# Recognizing a loop and a helix on sporulation initiation phosphotransferase F

A proline sits in a loop of sporulation initiation phosphotransferase F, between a lysine and a tyrosine, its ring offering a small, rigid, nonpolar surface. This loop and a neighboring helix make up most of the site addressed here by a helical minibinder of 85 residues.

Target sequence: MTNKKKILFADDNQGIRKAASFIFPRENTEFYEDGISLDKKLKQSFSNPPDLVITDHEMPGINGGEIIKEYARREEFENTFFILAYGGAEEIGKRAREDGAAAYIRKPYGPVDLKNLIDKLVKS

Starting binder sequence: QSVMDELMKKMKKYDPEKAERFIKNYQELKKQVKKAKDPKRKKEIEQAIKEFVKYFFTHFIDEFLENFDPEEGEKIKKKFEKEMQ

Predicted complex (target, then binder):
Amino acid sequence: MTNKKKILFADDNQGIRKAASFIFPRENTEFYEDGISLDKKLKQSFSNPPDLVITDHEMPGINGGEIIKEYARREEFENTFFILAYGGAEEIGKRAREDGAAAYIRKPYGPVDLKNLIDKLVKS
Amino acid sequence: QSVMDELMKKMKKYDPEKAERFIKNYQELKKQVKKAKDPKRKKEIEQAIKEFVKYFFTHFIDEFLENFDPEEGEKIKKKFEKEMQ
């Protein structure tokens, strides 16, 4: 299911990015180390939005909650699923849902858990 | 024997859902090693497994320190950091 989806994956941890790179389709997944680089990509994506944006909350610069608040309810991204990964208080995930995230996942997780979450979202 | 066995036992006891997550992902990454035919790619995946293990257990140890037993958590943290050097 996810092998044809355009995915933007942002997390400042190399371990989860590397693990995901061997499980997610390489030709359709782009990886980012921080919120600033993800934000820049999203600003360039209004005419060709991704299908999924997975963002860590705890990132340098712009956090994942701010990314979701800025983009998730924009008309240009109406067909984009935004997913927040977070390690802090549960309120962070709940706020992301209120701001338009399709889902959230609590750290630690692995790319299999994320793939399963994505499959549930896109199968309906 | 290993700090990894000790960490898995604690994770199964205190947070079975995280234990299941770790096992599923570890097994999937090991399958990727078996599928890889190029020795360089095998080594890349094996290094990624090591970094993933470090990521996963670091987060669990931090939760264990904060929420369960700080003294035992510090002992395990030291063992884990030494093992992952």

Every structure and outcome described here is a computational prediction, with no laboratory measurement behind it.

The target's loop runs from Lys107 through Pro108 and Tyr109 to Gly110. Arg106 precedes it on a strand, and Pro111, Val112 and Asp113 follow in a helix. The neighboring helix presents Gln14, Gly15, Ile16, Lys18, Ala19, Phe22 and Ile23. The binder meets this surface with its second and third helices. Each trial makes substitutions in the baseline, the best design so far, and is judged against it. Substituted positions always belong to the binder.

## 1. Positions 37 and 74

Changing lysine 37 to glutamate and glutamate 74 to lysine leaves predicted affinity about the same. Position 37 lies in a loop and position 74 in the fourth helix, and neither holds a steady contact with the target before or after. The opposing charge reversals also preserve the binder's net charge. The starting design remains the baseline.

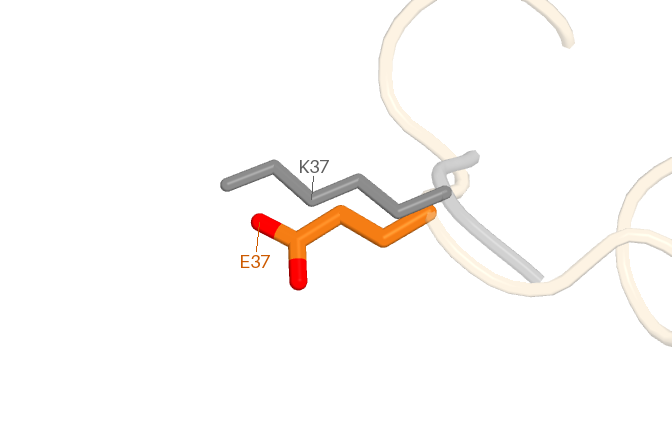
Lysine 37 to glutamate, with the old side chain gray and the new one orange; target residues, blue in these close-ups, are too distant to appear here. These views use one predicted model apiece and draw its polar contacts as dashes; the text counts only contacts that most of the models share.

## 2. Positions 45 and 55

With isoleucine 45 to leucine and tyrosine 55 to arginine, the binder is predicted to bind more weakly. Both lie in the third helix. Leucine keeps isoleucine's contact with the target's Phe22. Tyr55 rests against the target's Asn13, Ile16 and Pro108 and hydrogen-bonds to the backbone of Tyr109, whereas arginine retains only Ile16. Losing the ring is a plausible cause, though the leucine may contribute. Neither substitution is kept.

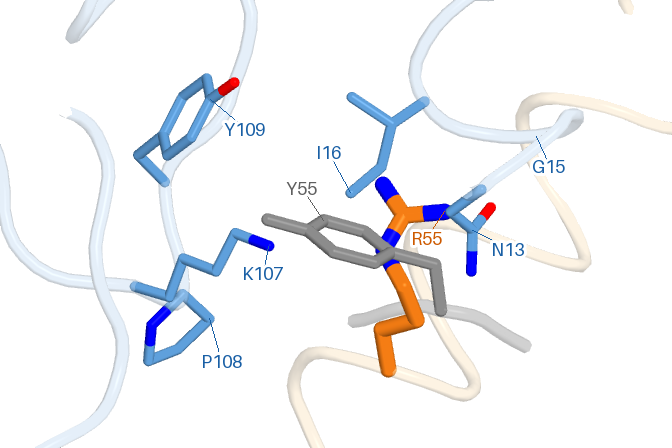
Tyrosine 55 to arginine, shown with the target's Asn13, Gly15, Ile16, Lys107, Pro108 and Tyr109.

## 3. Positions 18 and 28

Lysine 18 to arginine, together with glutamate 28 to aspartate, brings a predicted loss. Both second-helix substitutions conserve charge, and arginine still lies against the target's Pro108. Glu28, however, spans the target's Ile23 and Val112, while the shorter aspartate reaches only Val112. The binder's Leu29 also loses the target's Ala19 and Ile23. Thinner nonpolar packing may explain the result, but the substitutions cannot be judged separately. The baseline stands.

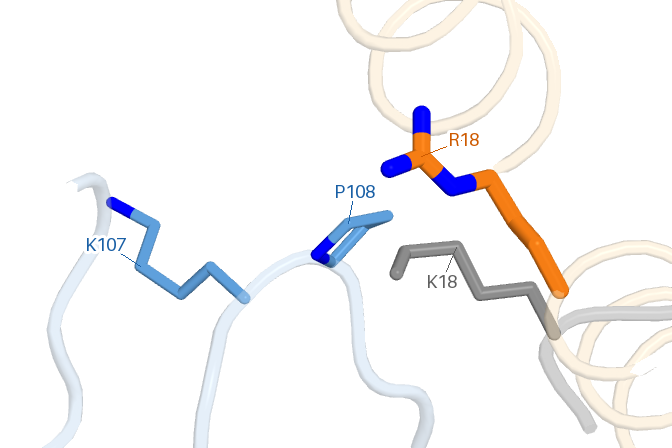
Lysine 18 to arginine, beside the target's Lys107 and Pro108.

## 4. Position 51

Glutamate 51 to arginine produces no appreciable change in predicted binding. Either side chain reaches from the third helix to hydrogen-bond with the target's Gln14, and arginine also lies along it. A glutamine amide can both donate and accept hydrogen bonds, which probably lets it partner either charge. Glutamate stays.

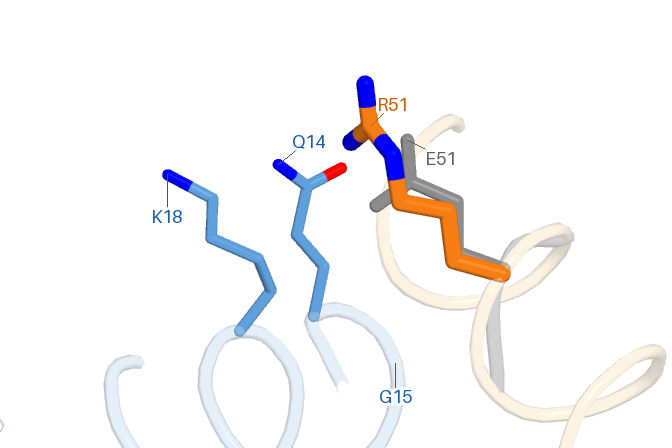
Glutamate 51 to arginine, with the target's Gln14, Gly15 and Lys18.

## 5. Position 25

Predicted affinity decreases on changing asparagine 25 to aspartate. From the second helix, Asn25 fits against the target's Gly110 and Val112 and hydrogen-bonds to the Val112 backbone and to Asp113. Aspartate keeps all of this except the bond to Asp113. It also sets a negative charge beside that carboxylate, and repulsion is a likely cost. The binder's Arg21 meanwhile gives up its backbone bonds to the target's loop region and pairs with Asp113. Asparagine is retained.

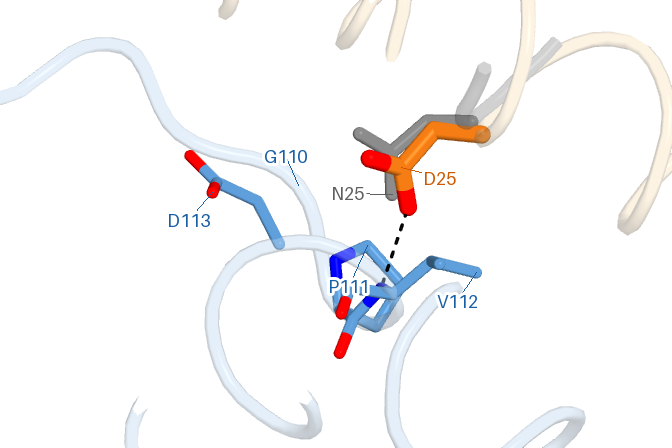
Asparagine 25 to aspartate, near the target's Gly110, Pro111, Val112 and Asp113.

## 6. Position 44

Glutamate 44 to aspartate is neutral in the prediction. Both side chains only graze the target's Phe22 from the third helix, so shortening this one apparently gives up little. The baseline is unchanged.

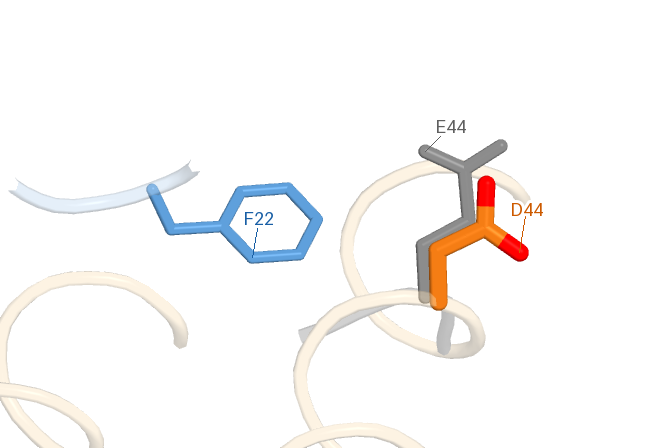
Glutamate 44 to aspartate, next to the target's Phe22.

## 7. Positions 44 and 63

Combining glutamate 44 to phenylalanine with glutamate 63 to leucine gives a predicted loss. The new ring settles against the target's Lys18 and Phe22. Farther along the third helix, leucine cannot replace the salt bridge from Glu63 to the target's Arg106 and finds no lasting contact. The binder's Tyr55 also loses its backbone hydrogen bond. The lost polar interactions may outweigh the added packing, although neither substitution is tested alone. Both are discarded.

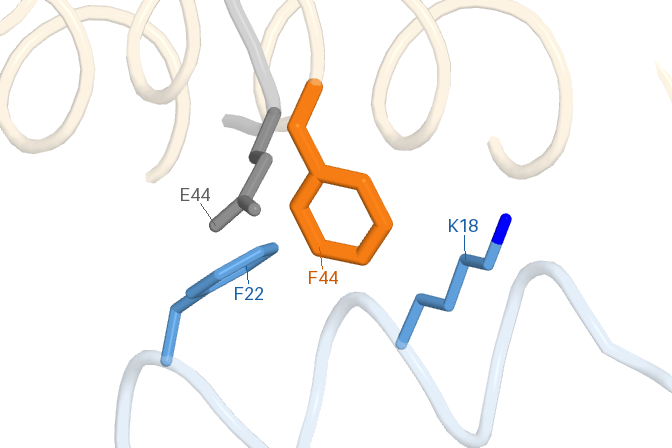
Glutamate 44 to phenylalanine, with the target's Lys18 and Phe22.

## 8. Position 25

Asparagine 25 to serine is predicted to bind about as tightly as the baseline. Serine keeps the hydrogen bond to the target's Val112 backbone and nestles against Gly110, Pro111 and Val112. Like aspartate, it has no bond to the target's Asp113. That bond therefore seems dispensable, which strengthens the inference that aspartate suffers from its charge. With no gain, Asn25 stays.

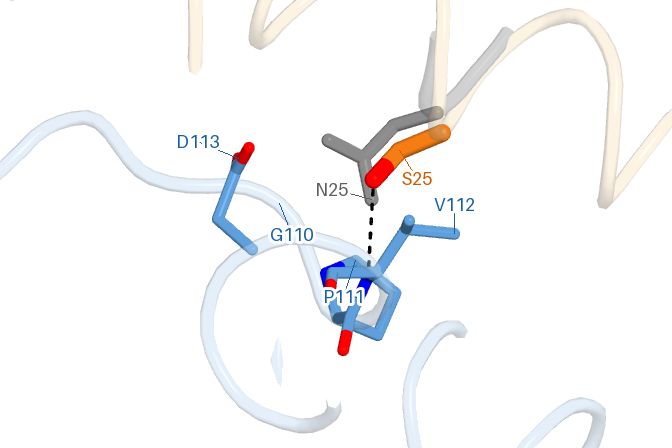
Asparagine 25 to serine, alongside the target's Gly110, Pro111, Val112 and Asp113.

## 9. Position 52

Predicted affinity holds steady with phenylalanine 52 to tryptophan. Phe52, in the third helix, bridges the target's Ile16 and Ala19 on one side and Gly110 on the other. Tryptophan loses Ile16 but adds a hydrogen bond to the target's Tyr109 backbone. The exchange appears roughly even, and phenylalanine remains.

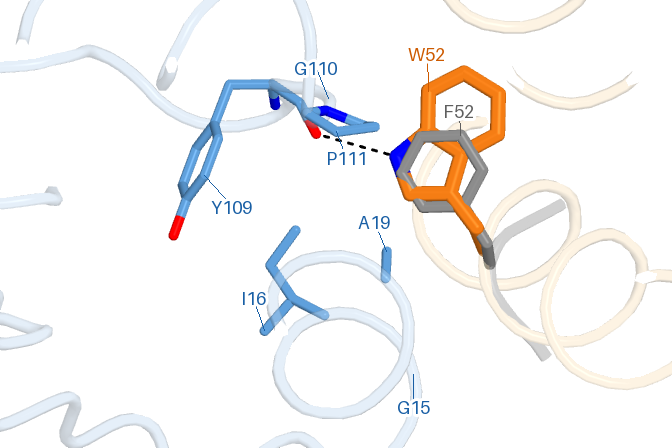
Phenylalanine 52 to tryptophan, among the target's Gly15, Ile16, Ala19, Tyr109, Gly110 and Pro111.

## 10. Positions 25 and 56

A large predicted loss follows asparagine 25 to valine with phenylalanine 56 to methionine. The complex cannot be modelled reliably, so the new contacts are unknown. Valine lacks the polar group with which asparagine and serine bind the target's Val112 backbone. Methionine removes a third-helix ring that rests on the target's Pro108 and Tyr109. Either could be responsible, and neither is carried forward.

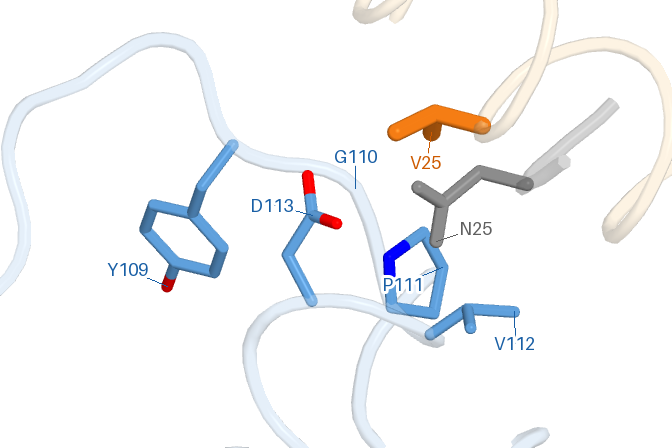
Asparagine 25 to valine, drawn with the target's Tyr109, Gly110, Pro111, Val112 and Asp113.

## 11. Positions 24 and 56

Lysine 24 to leucine and phenylalanine 56 to leucine together are predicted to bind far more weakly. Position 24, in the second helix, only brushes the target's Val112 with either side chain. Leu56 keeps the target's Pro108 but loses Tyr109, and the binder's Lys18 slips off Pro108. Both designs lacking Phe56 fare badly, suggesting that the loop favors a broad, flat ring here, though each carries a second substitution. The baseline holds.

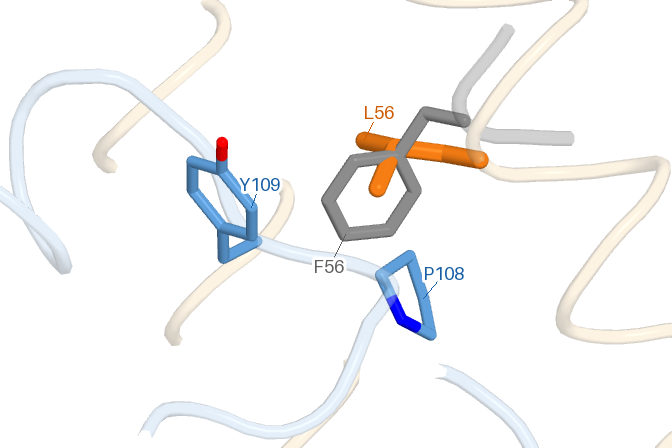
Phenylalanine 56 to leucine, facing the target's Pro108 and Tyr109.

## 12. Positions 28 and 55

Predicted affinity decreases sharply with glutamate 28 to aspartate and tyrosine 55 to valine. Aspartate again falls short of the target's Ile23. Valine only skims the target's Asn13, abandoning Ile16, Pro108 and the Tyr109 backbone bond. A new salt bridge from the binder's Glu44 to the target's Arg26 does not rescue the design. The space left by tyrosine probably matters, but aspartate may share the cost. Both are dropped.

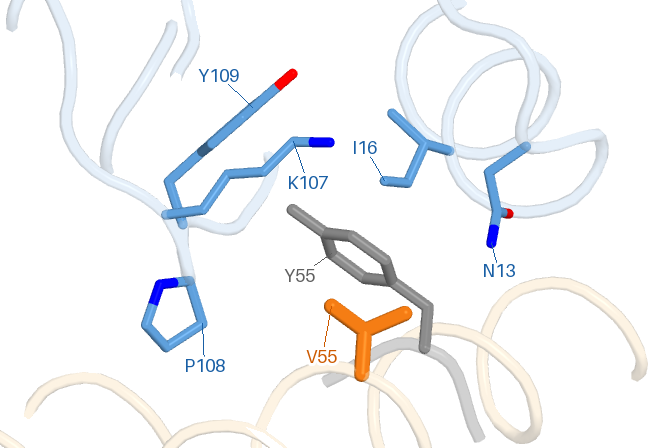
Tyrosine 55 to valine, with the target's Asn13, Ile16, Lys107, Pro108 and Tyr109.

## 13. Position 21

Arginine 21 to glutamine gives a predicted gain. Arg21, in the second helix, hydrogen-bonds to the backbone of the target's Arg106 and Pro108 and touches Tyr109 and Asp113. Glutamine keeps only the Asp113 contact, but the binder's Lys18 takes over both backbone bonds. One reading is that the smaller, neutral residue gives lysine access to the loop and eases crowding of positive charge near the target's Arg106 and Lys107. The Gln21 design becomes the baseline.

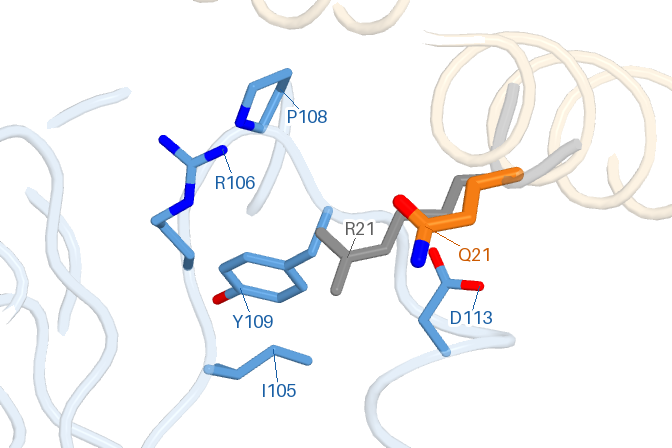
Arginine 21 to glutamine, near the target's Ile105, Arg106, Pro108, Tyr109 and Asp113.

## 14. Positions 59 and 60

With histidine 59 to tyrosine and phenylalanine 60 to tryptophan, the binder is predicted to bind more tightly. Tyr59 preserves histidine's packing against the target's Lys107 and Pro108 and adds a hydrogen bond to Lys107. Its third-helix neighbor at position 60 only grazes Pro108 with either ring. The binder's Lys18 gives up its bond to the target's Arg106 backbone. The tyrosine's new bond is the visible candidate for the gain, but tryptophan could help indirectly. Both enter the baseline.

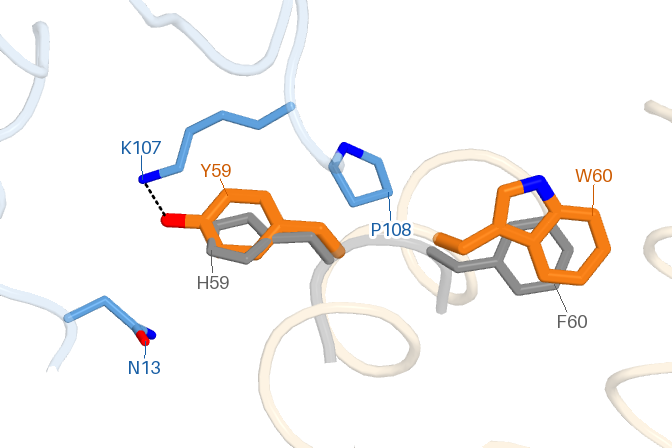
Histidine 59 to tyrosine and phenylalanine 60 to tryptophan, with the target's Asn13, Lys107 and Pro108.

## 15. Position 55

For tyrosine 55 to tryptophan, predicted affinity decreases. In this baseline, Tyr55 touches the target's Asn13, Gly15, Ile16, Lys107 and Pro108 while hydrogen-bonding to the Tyr109 backbone. Tryptophan preserves most of the packing and touches Tyr109, but loses Gly15 and the hydrogen bond. Arginine and valine lack that bond too, so the site seems to want a ring with a well-placed hydroxyl. Tyrosine stays.

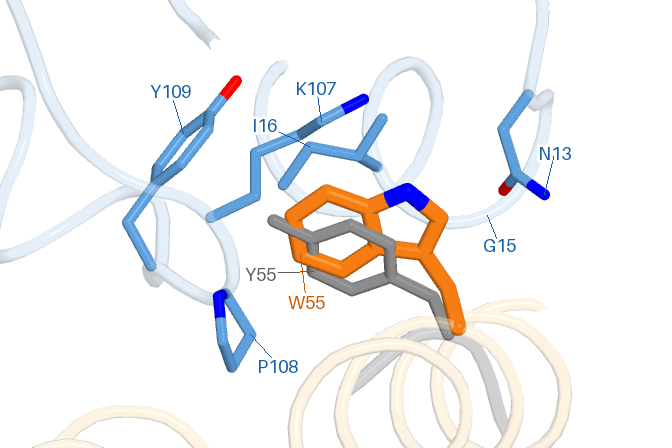
Tyrosine 55 to tryptophan, among the target's Asn13, Gly15, Ile16, Lys107, Pro108 and Tyr109.

## 16. Position 24

Lysine 24 to threonine makes little difference to predicted binding. Threonine sits more closely against the target's Val112, without evident benefit. Such tolerance hints that position 56 drives the loss in trial 11, although leucine 24 is never tested alone. Lysine is kept.

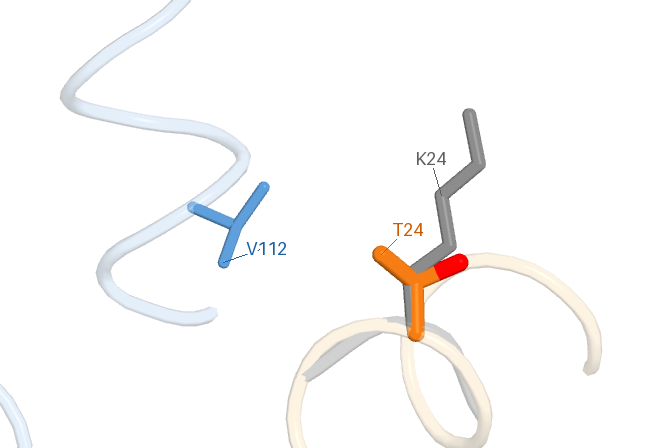
Lysine 24 to threonine, beside the target's Val112.

## 17. Positions 45 and 48

Isoleucine 45 to leucine, paired with alanine 48 to leucine, causes a large predicted loss. Leu45 still meets the target's Phe22, and Leu48 adds Ala19 to alanine's contacts with the target's Lys18 and Phe22. Yet the binder's Glu28 and Leu29 both lose the target's Ile23, and Leu29 loses Ala19. Extra bulk on the third helix may hold the second away from the target, though neither substitution is isolated. The baseline is retained.

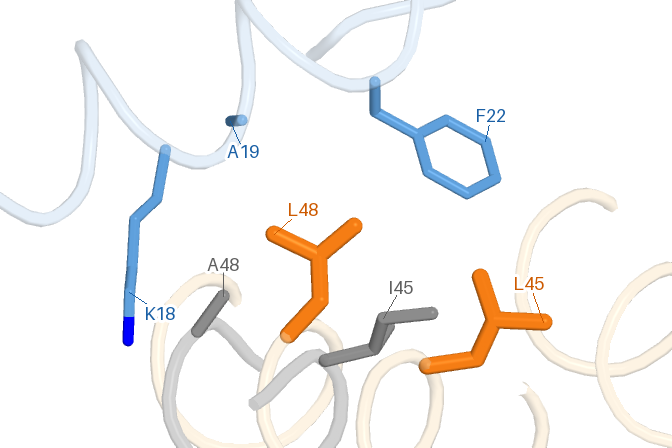
Alanine 48 to leucine and isoleucine 45 to leucine, with the target's Lys18, Ala19 and Phe22.

## 18. Position 52

Phenylalanine 52 to tyrosine is predicted to bind more weakly. Tyrosine keeps the target's Ala19 and Gly110, trades Pro111 for Ile16, and hydrogen-bonds to the Tyr109 backbone. The larger tryptophan makes a similar bond without a penalty on the earlier baseline, so neither size nor the contacts clearly explain this loss. Phe52 remains.

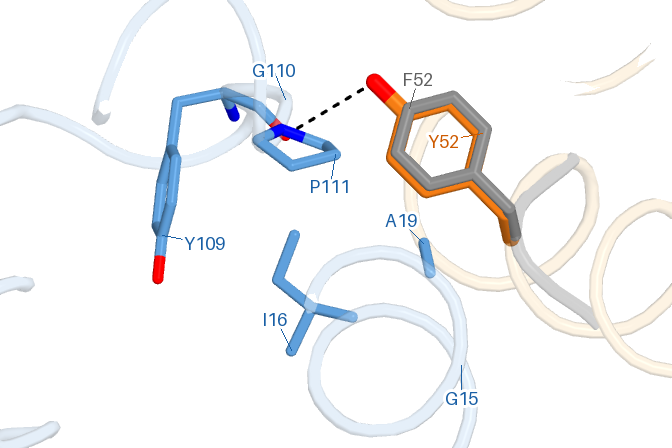
Phenylalanine 52 to tyrosine, shown with the target's Gly15, Ile16, Ala19, Tyr109, Gly110 and Pro111.

## 19. Position 45

Isoleucine 45 to tryptophan sharply lowers predicted affinity. The indole still touches the target's Phe22, but contacts shift elsewhere. The binder's Glu28 loses the target's Ile23, Leu29 loses Ala19, and Gln21 replaces Lys18 in bonding to the Pro108 backbone. As in trial 17, added bulk beside Phe22 appears to disturb the seating of the binder's second helix. Isoleucine is kept.

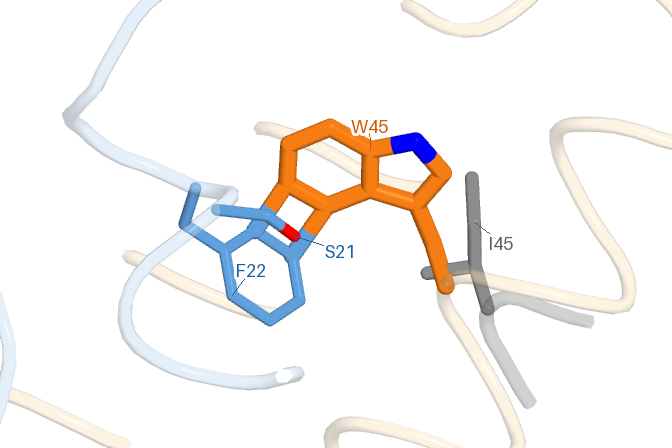
Isoleucine 45 to tryptophan, next to the target's Ser21 and Phe22.

## The final design

The best design is that of trial 14, combining arginine 21 to glutamine, histidine 59 to tyrosine and phenylalanine 60 to tryptophan. It is predicted to bind far more tightly than the starting design, and its interface is modelled with confidence.

Final binder sequence: QSVMDELMKKMKKYDPEKAEQFIKNYQELKKQVKKAKDPKRKKEIEQAIKEFVKYFFTYWIDEFLENFDPEEGEKIKKKFEKEMQ

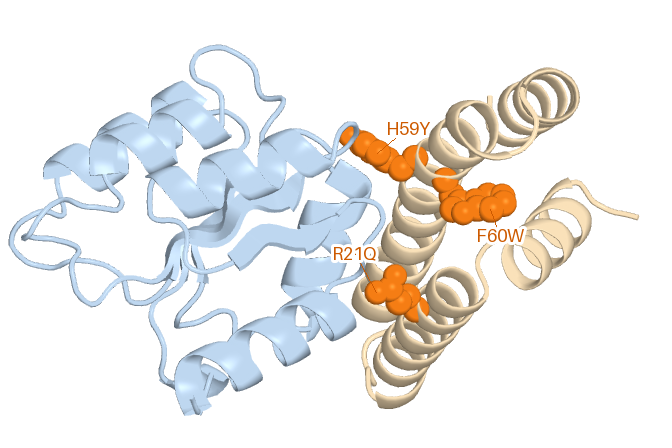
The final complex, with the target pale blue, the binder pale orange and the side chains that differ from the start as orange spheres.

## What the target wants

The predictions favor aromatic side chains around the target's Pro108 loop. The best supported is the binder's Tyr55, which combines broad packing with a backbone hydrogen bond. Phe56 and Tyr59 complete the cluster, though both are judged only in paired trials, and Tyr59 arrives with Trp60. Position 52 suits phenylalanine and tolerates tryptophan on the starting design, while tyrosine brings a predicted loss.

Among the binder's polar positions, glutamine is favored over arginine at 21, with Lys18 reaching the loop's backbone. Position 25 suits a small, neutral hydrogen-bonding residue, asparagine or serine, and a negative charge there beside the target's Asp113 is best avoided. Paired trials also suggest keeping Glu63 opposite the target's Arg106 and the full reach of Glu28.

Against the target's Ala19, Phe22 and Ile23, the predictions favor the compact fit of the binder's Leu29, Ile45 and Ala48, and they disfavor added bulk at 45 and possibly 48. Positions 24, 37, 44, 51 and 74 accept some variation without a predicted gain. Throughout, a new contact is a poor guide by itself, and has to be weighed against what the neighboring residues lose.